The starting design is a helical minibinder of 67 residues that rests its second, third and fourth helices against DNA recombination-mediator protein A from an unclassified Caudoviricetes virus. Every structure and outcome described here is a computational prediction, and none has been tested by experiment.

Target sequence: MKYYTLIGSRETPEEILELMTEASRKLAWSGWTGRSGGAGGADKCLEYGCEDLPDMMEVFLPWDGFNGCYSKNIGYINTPNLPAYSVAQELAEELHPNWKACSRGARGLHTRNCMQILGKGMKTPSKFVLCYGIPTDDKGNVKGGTGQACRLAISVGVEILNLYHEDVQQRVKGWLEI

Starting design: MTVTIEEARAMTDDELDAVADRLDDDDQWRLVEMYLAGEDLSGLTAEEQRVLYASIVLAERYDEARQ

Predicted starting complex, target first:
């Protein structure tokens, strides 16, 4: 099983978005299933890269209609309908330092983020995370909403490939032969 | 800066959710941390105060629902 996660800051630079889109396209044609959340910016790169192979993406929605995305379309998953949703919810609560003060919408987003790493059954860790985010340490943690997913990935031993770093960009370009 | 927690306590859950979502997750957490630590809040904008008090009331209601 070949799963990876593609996420990132809404502030992701255009040249990095182009790299992420090309990476997702080549990974899909190589038999990888990408995981993301249907947000704007970097998340959208998975959807663009998989436009010809929509069954090679799993876009985890916090509710149906999120950002104009609907689970009736191939590749989009309404996470509250999944049997493992309560498992994801419990983990999100454990990880979030301010859970009780979150709106119901914010809780849904944090719950969905767990599935971006562990899959719709919460039992299939991604092989790596491809992301862009401003680093907060040397362990792979990053600022912002992407940070929770990266924190989870680190805790379960999933490699973080953060395109903020030039050496990671060059490594990915090498894989893509560009 | 006249926003009070009593104003937030008069809100419905739908209203509290909408107010809490006006700032991103990290900003909301920063405000709540300041409040719980007893830090000086005099520099907060009216918008920040509204988000803070909505967040505190959401947390209170969360605890009450779990009892």
């Amino acid at each position: 099983m070949k799963y990876y996660t593609l996420i990132g800051s809404r502030e992701t630079p255009e040249e990095i978005l182009e790299l992420m889109t090309e990476a997702s396209r080549k990974l899909a044609w190589s038999g990888w299933t990408g995981r993301s959340g249907g947000a704007g910016g970097a998340d959208k790169c998975l959807e663009y890269g998989c436009e010809d192979l929509p069954d090679m993406m799993e876009v985890f929605l916090p509710w149906d209609g999120f950002n104009g995305c609907y689970s009736k379309n191939i590749g989009y998953i309404n996470t509250p309908n999944l049997p493992a949703y309560s498992v994801a919810q419990e983990l999100a609560e454990e990880l979030h330092p301010n859970w009780k003060a979150c709106s119901r919408g914010a809780r849904g987003l944090h719950t969905r983020n767990c599935m971006q790493i562990l899959g719709k059954g919460m039992k299939t860790p991604s092989k790596f995370v491809l992301c862009y985010g401003i680093p907060t340490d040397d362990k792979g943690n990053v600022k912002g909403g992407t940070g929770q997913a990266c924190r989870l990935a680190i805790s379960v031993g999933v490699e973080i490939l953060n395109l903020y770093h030039e050496d990671v960009q060059q490594r990915v370009k090498g894989w893509l032969e560009i | 800066m006249t926003v009070t927690i009593e104003e937030a306590r008069a809100m419905t859950d739908d209203e509290l959710d909408a107010v809490a979502d006006r700032l991103d997750d990290d900003d909301q957490w920063r405000l709540v941390e300041m409040y719980l630590a007893g830090e000086d809040l005099s520099g907060l904008t009216a918008e920040e105060q509204r988000v803070l008090y909505a967040s505190i009331v959401l947390a209170e209601r969360y605890d009450e629902a779990r009892q």

On binder helix 2, D14 and D17 form salt bridges with target R104, while D21 hydrogen-bonds to target S103. On helix 3, D25 hydrogen-bonds to target H96 and H110, Q28 bonds to the backbone of target A101, and W29 lies against target P97 and N98. On helix 4, L58 and A59 cover target A101, and A59 also shares a backbone hydrogen bond with target K100. Further along, binder Y62 sits among target E93, W99, K100 and R107, and binder D63 forms a salt bridge with K100.

All mutations are in the binder. Each mutant is built on and compared with the best design so far, called the template, which at first is the starting design.

## Mutant 1: W29I

W29I is favored by the calculation and becomes the template. The tryptophan on helix 3 lies against P97 and N98 in a target loop, whereas the smaller isoleucine meets H96 and P97. Elsewhere, binder D25 settles against target H110, and binder Y62 loses its hydrogen bond to target W99. A compact hydrophobic side chain may fit this loop better than a broad ring does, letting the helix sit more snugly by the histidines.

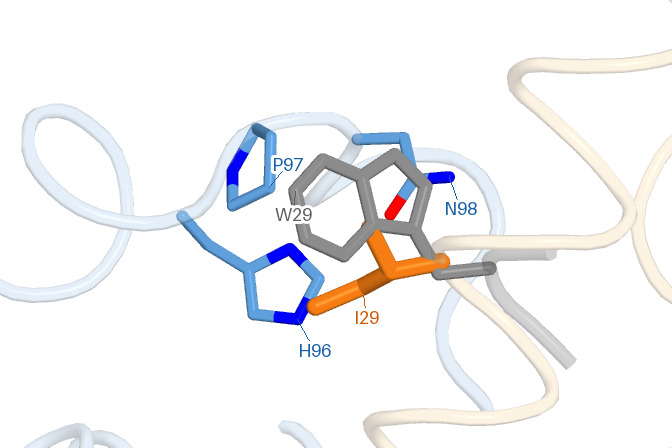
W29I beside target H96, P97 and N98, with the old side chain in gray, the new one in orange and target residues in blue. Throughout, dashed lines are the polar contacts of just the one model drawn; the text counts only contacts that most of the models share.

## Mutant 2: E33N and S55V

The calculation strongly disfavors E33N combined with S55V. In the template, E33 on helix 3 only grazes target P97, and S55 on helix 4 only grazes target A101, yet the mutant cannot be placed reliably on the target. Such slight contacts do not explain so large a loss, and either mutation could be responsible. Neither is kept.

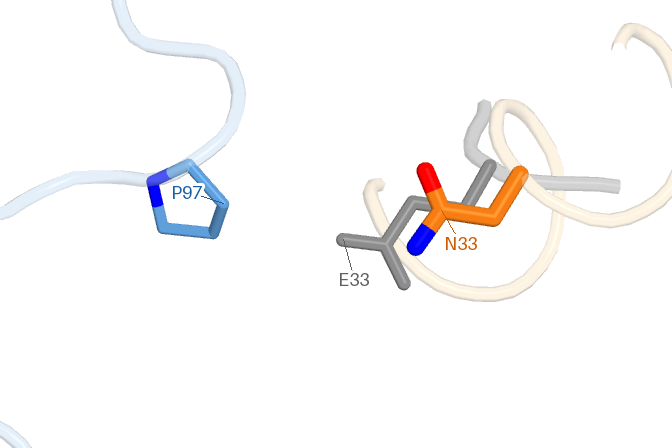
E33N near target P97, with the mutant laid onto the template's pose.

## Mutant 3: D21M

D21M is heavily disfavored, so the template stays. The aspartate on helix 2 hydrogen-bonds to target S103, and with methionine in its place no dependable arrangement of the complex emerges. A carboxylate is a good hydrogen-bond acceptor, while methionine is longer and largely nonpolar, which suggests that this polar link helps to position helix 2.

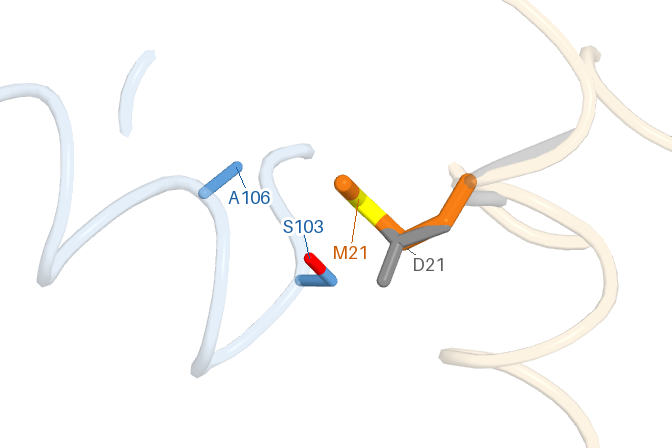
D21M near target S103 and A106, with the mutant superimposed on the template's pose.

## Mutant 4: Q28E and L58N

Together, Q28E and L58N are strongly disfavored by the calculation and are dropped. In the current template, binder Q28 hydrogen-bonds to target N98 and to the backbone of A101, and binder L58 leans on target S103. In the mutant, E28 merely brushes target N98, A101 and C102, while N58 rests against A101.

Glutamate has nearly the shape of glutamine but lacks its amide hydrogen-bond donor, which could account for the lost bonds. Asparagine puts a polar group where leucine offers a hydrophobic surface. Both are plausible costs, but this mutant cannot separate them.

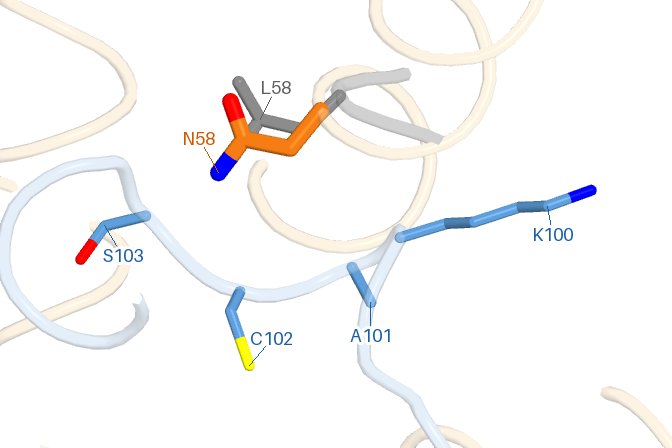
L58N with target K100, A101, C102 and S103.

## Mutant 5: A59V

The calculation disfavors A59V by a wide margin, and alanine stays. On helix 4, A59 nestles against target K100 and A101, close enough for its backbone to hydrogen-bond with that of K100. The valine mutant has no well-defined position on the target. Valine branches at the beta carbon, directly beside the main chain, and bulk there may obstruct this close approach.

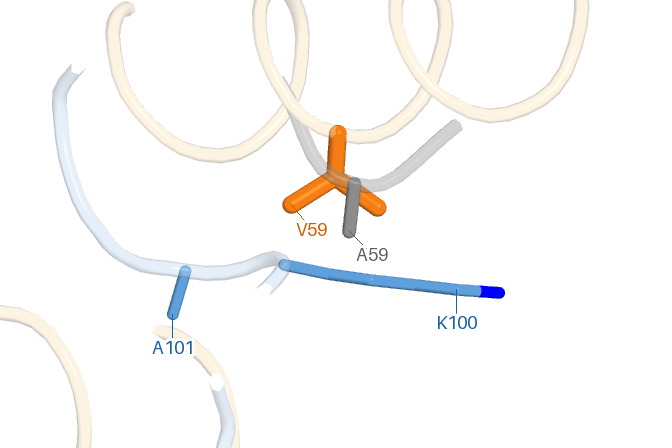
A59V beside target K100 and A101.

## Mutant 6: D13N

D13N is neither favored nor disfavored, leaving the template as it is. Aspartate and asparagine at this helix 2 position both make only glancing contact with target R104. The negative charge seems to contribute little here, even with an arginine nearby.

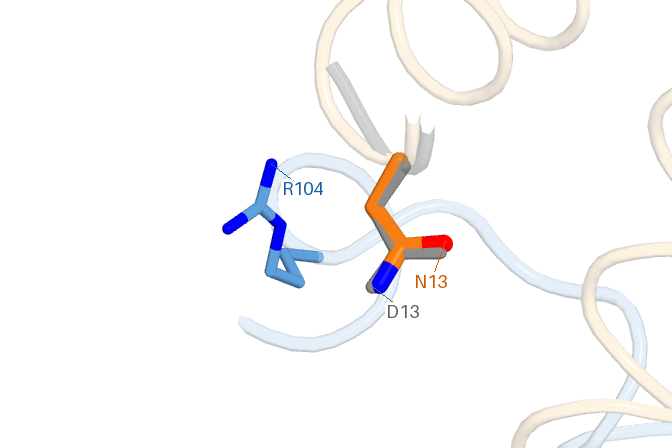
D13N near target R104.

## Mutant 7: D25E and A59E

The pairing of D25E with A59E is strongly disfavored and is not kept. In the template, D25 lies against target H96 and H110 and hydrogen-bonds to both, while A59 sits close to target K100 and A101. The mutant gives no trustworthy complex from which to read new contacts. An extra methylene at position 25 could push the carboxylate past the histidines, or a charge at 59 could be poorly accommodated against A101, but neither effect is isolated.

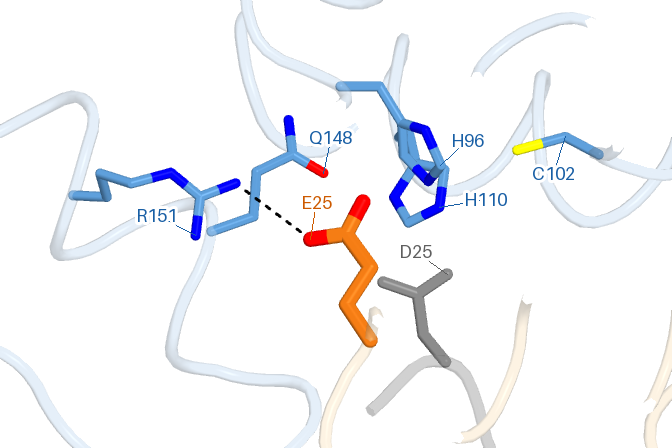
D25E among target H96, C102, H110, Q148 and R151.

## Mutant 8: L58I and A59M

The calculation favors L58I with A59M, and both join W29I in the template. Position 58 shifts its contact from target S103 to A101. Methionine at 59 remains against target K100 and A101, although the backbone hydrogen bond is gone. Binder V32 now reaches A101 too, while binder D63 loses its packing against K100 but keeps the salt bridge.

The gain may come from a fuller hydrophobic enclosure of the A101 methyl group. Methionine is larger than the valine disfavored at 59, but it is unbranched and flexible, so shape probably matters more than size there. Because the mutations arrive together, the credit belongs to the pair.

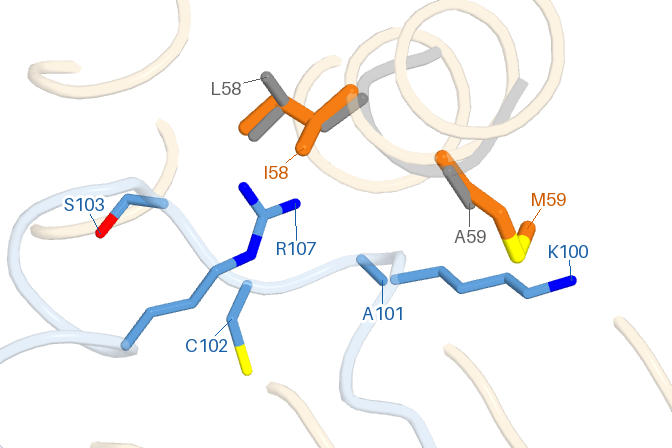
L58I and A59M with target K100, A101, C102, S103 and R107.

## Mutant 9: D63E

The calculation is essentially indifferent to D63E, so the template keeps aspartate. Both acids form a salt bridge from helix 4 to target K100, and the longer glutamate also lies against the lysine. That added contact brings no clear benefit, suggesting that either length serves for the charge pairing.

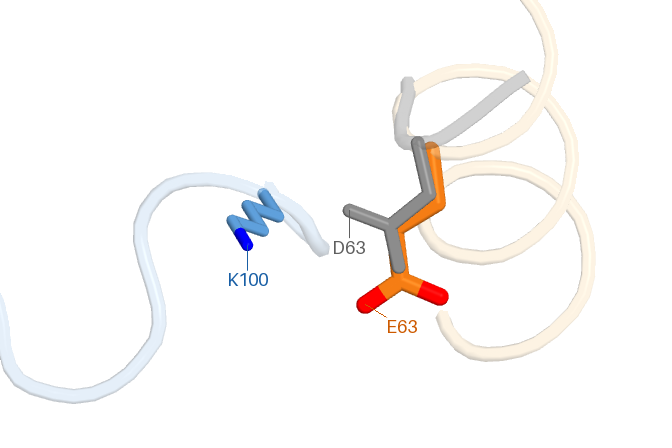
D63E beside target K100.

## Mutant 10: D25Y

D25Y is sharply disfavored by the calculation and is discarded. Tyrosine spreads across target H96, H110, G144 and Q148, but the hydrogen bonds that aspartate makes to the histidines disappear. Touching more of the target apparently cannot make up for losing a short, well-placed acceptor at this polar site.

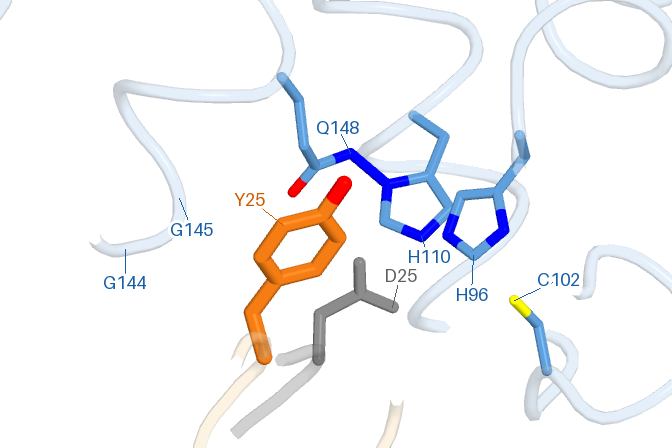
D25Y among target H96, C102, H110, G144, G145 and Q148.

## Mutant 11: D14S and D25K

Combining D14S and D25K is strongly disfavored, and the template stands. The mutations remove the acid that pairs with target R104 and the acid that bonds to target H96 and H110, and the binder's placement becomes uncertain. Lysine is long, positive and unable to accept hydrogen bonds when charged. Given the D25Y result, D25K is the likelier cause, though D14S may contribute.

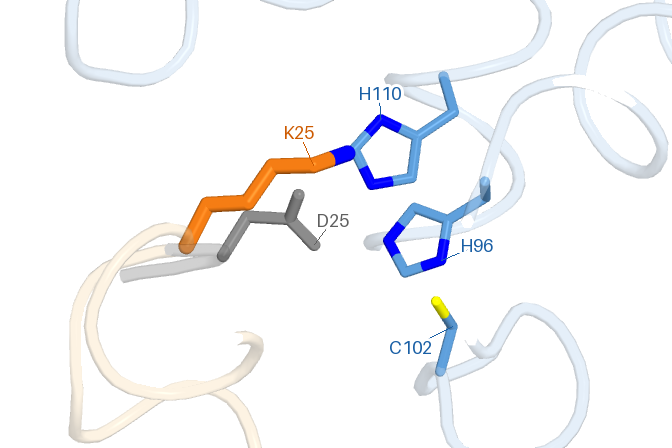
D25K near target H96, C102 and H110, with the mutant overlaid on the template's pose.

## Mutant 12: D14Y and V32I

The calculation disfavors D14Y with V32I, so neither is carried forward. Tyrosine at 14 trades the salt bridge to target R104 for a faint touch. Isoleucine at 32, on helix 3, contacts target N98 and A101 just as valine does. The lost salt bridge is the more visible change, but crowding by the extra methyl group at 32 cannot be excluded.

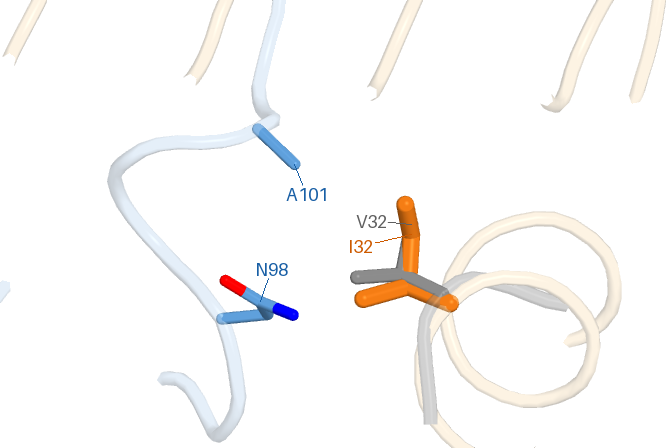
V32I beside target N98 and A101.

## Mutant 13: I58P

I58P is disfavored by a large margin, and isoleucine remains. The template's I58 presses against target A101, whereas the proline mutant finds no convincing seat. Proline lacks the backbone NH needed for helical hydrogen bonding, so it probably distorts helix 4, which also presents binder M59, Y62 and D63 to the target.

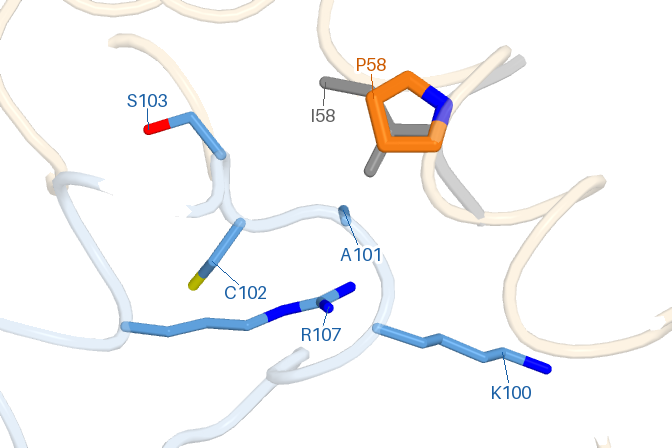
I58P with target K100, A101, C102, S103 and R107.

## Mutant 14: D14N

D14N comes out about level with the template, which is retained. The salt bridge to target R104 becomes a hydrogen bond to the same residue. Asparagine's amide oxygen can still accept from arginine, so a polar partner appears sufficient here without a full charge.

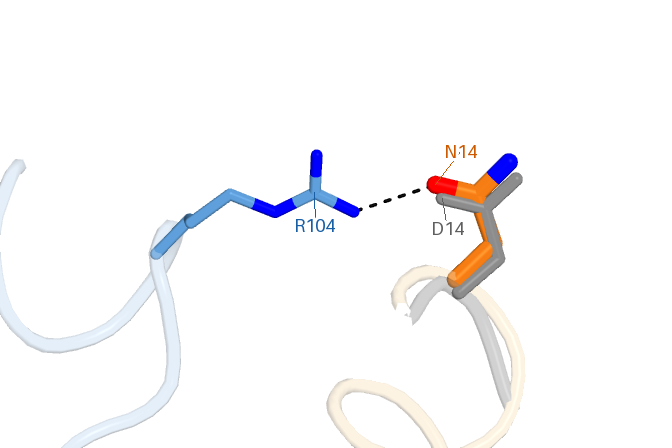
D14N beside target R104.

## Mutant 15: I29L

I29L is disfavored by the calculation and is not adopted. Isoleucine touches target H96 and P97, but leucine keeps only P97. Binder V32 also loses its contacts with target N98 and A101, although binder D63 regains its packing against target K100. The two side chains are isomers, so the location of the branch seems to influence how helix 3 sits on the loop.

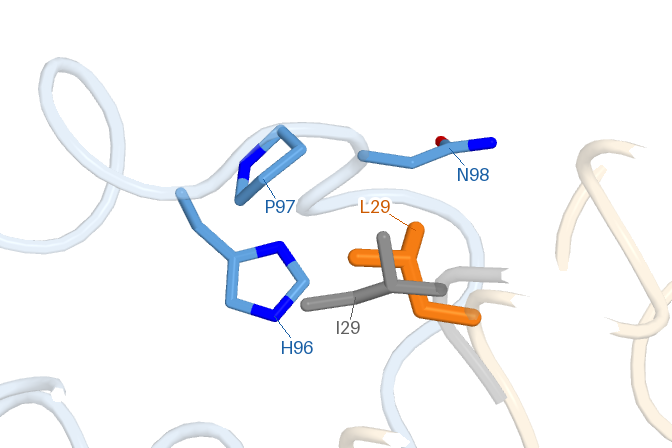
I29L beside target H96, P97 and N98.

## The final design and what the target wants

The best design overall is mutant 8, which carries W29I, L58I and A59M. The calculation strongly favors it over the starting design and models its interface with confidence.

Final design: MTVTIEEARAMTDDELDAVADRLDDDDQIRLVEMYLAGEDLSGLTAEEQRVLYASIVIMERYDEARQ

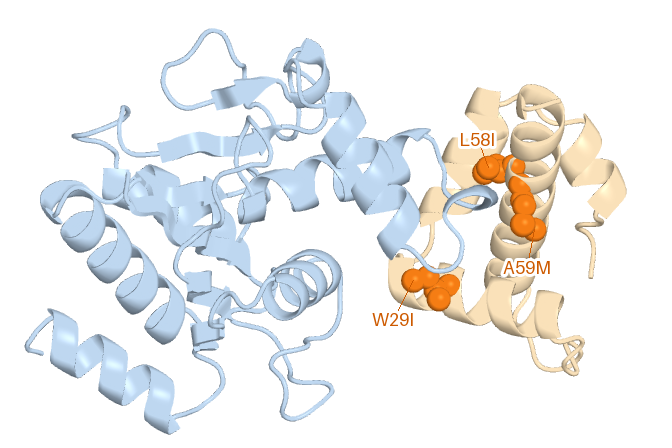
The whole final complex, with the target in pale blue, the binder in pale orange and the side chains that differ from the start as orange spheres.

The predictions favor a binder with closely fitted hydrophobic side chains over the target stretch from H96 to A101. Binder I29 meets H96 and P97, where isoleucine is preferred to tryptophan or leucine. Binder V32, I58 and M59 surround target A101, with the last two supported as a pair.

Around this patch, the predictions favor specific polar partners. The clearest are binder D25 for target H96 and H110, and binder D21 for target S103. Target R104 is served about equally by aspartate or asparagine at binder position 14, and target K100 by either acid at 63. Binder Q28 bonds to the backbone of target A101, though it is never mutated alone. The final model also has binder D17 paired with target R104, D26 bonded to the backbone of target G144, and Y62 bonded to target E93 while lying against W99, K100 and R107. These three binder residues are never varied, so their value is inferred from contacts alone.

The predictions argue against replacing the aspartates at 21 and 25 with large, less polar side chains, against valine at 59, and against proline at 58. They also counsel caution with the paired changes that remove the Q28 amide while making 58 polar, lengthen or reverse the charged side chain at 25, enlarge 14 and 32, or alter the peripheral positions 33 and 55.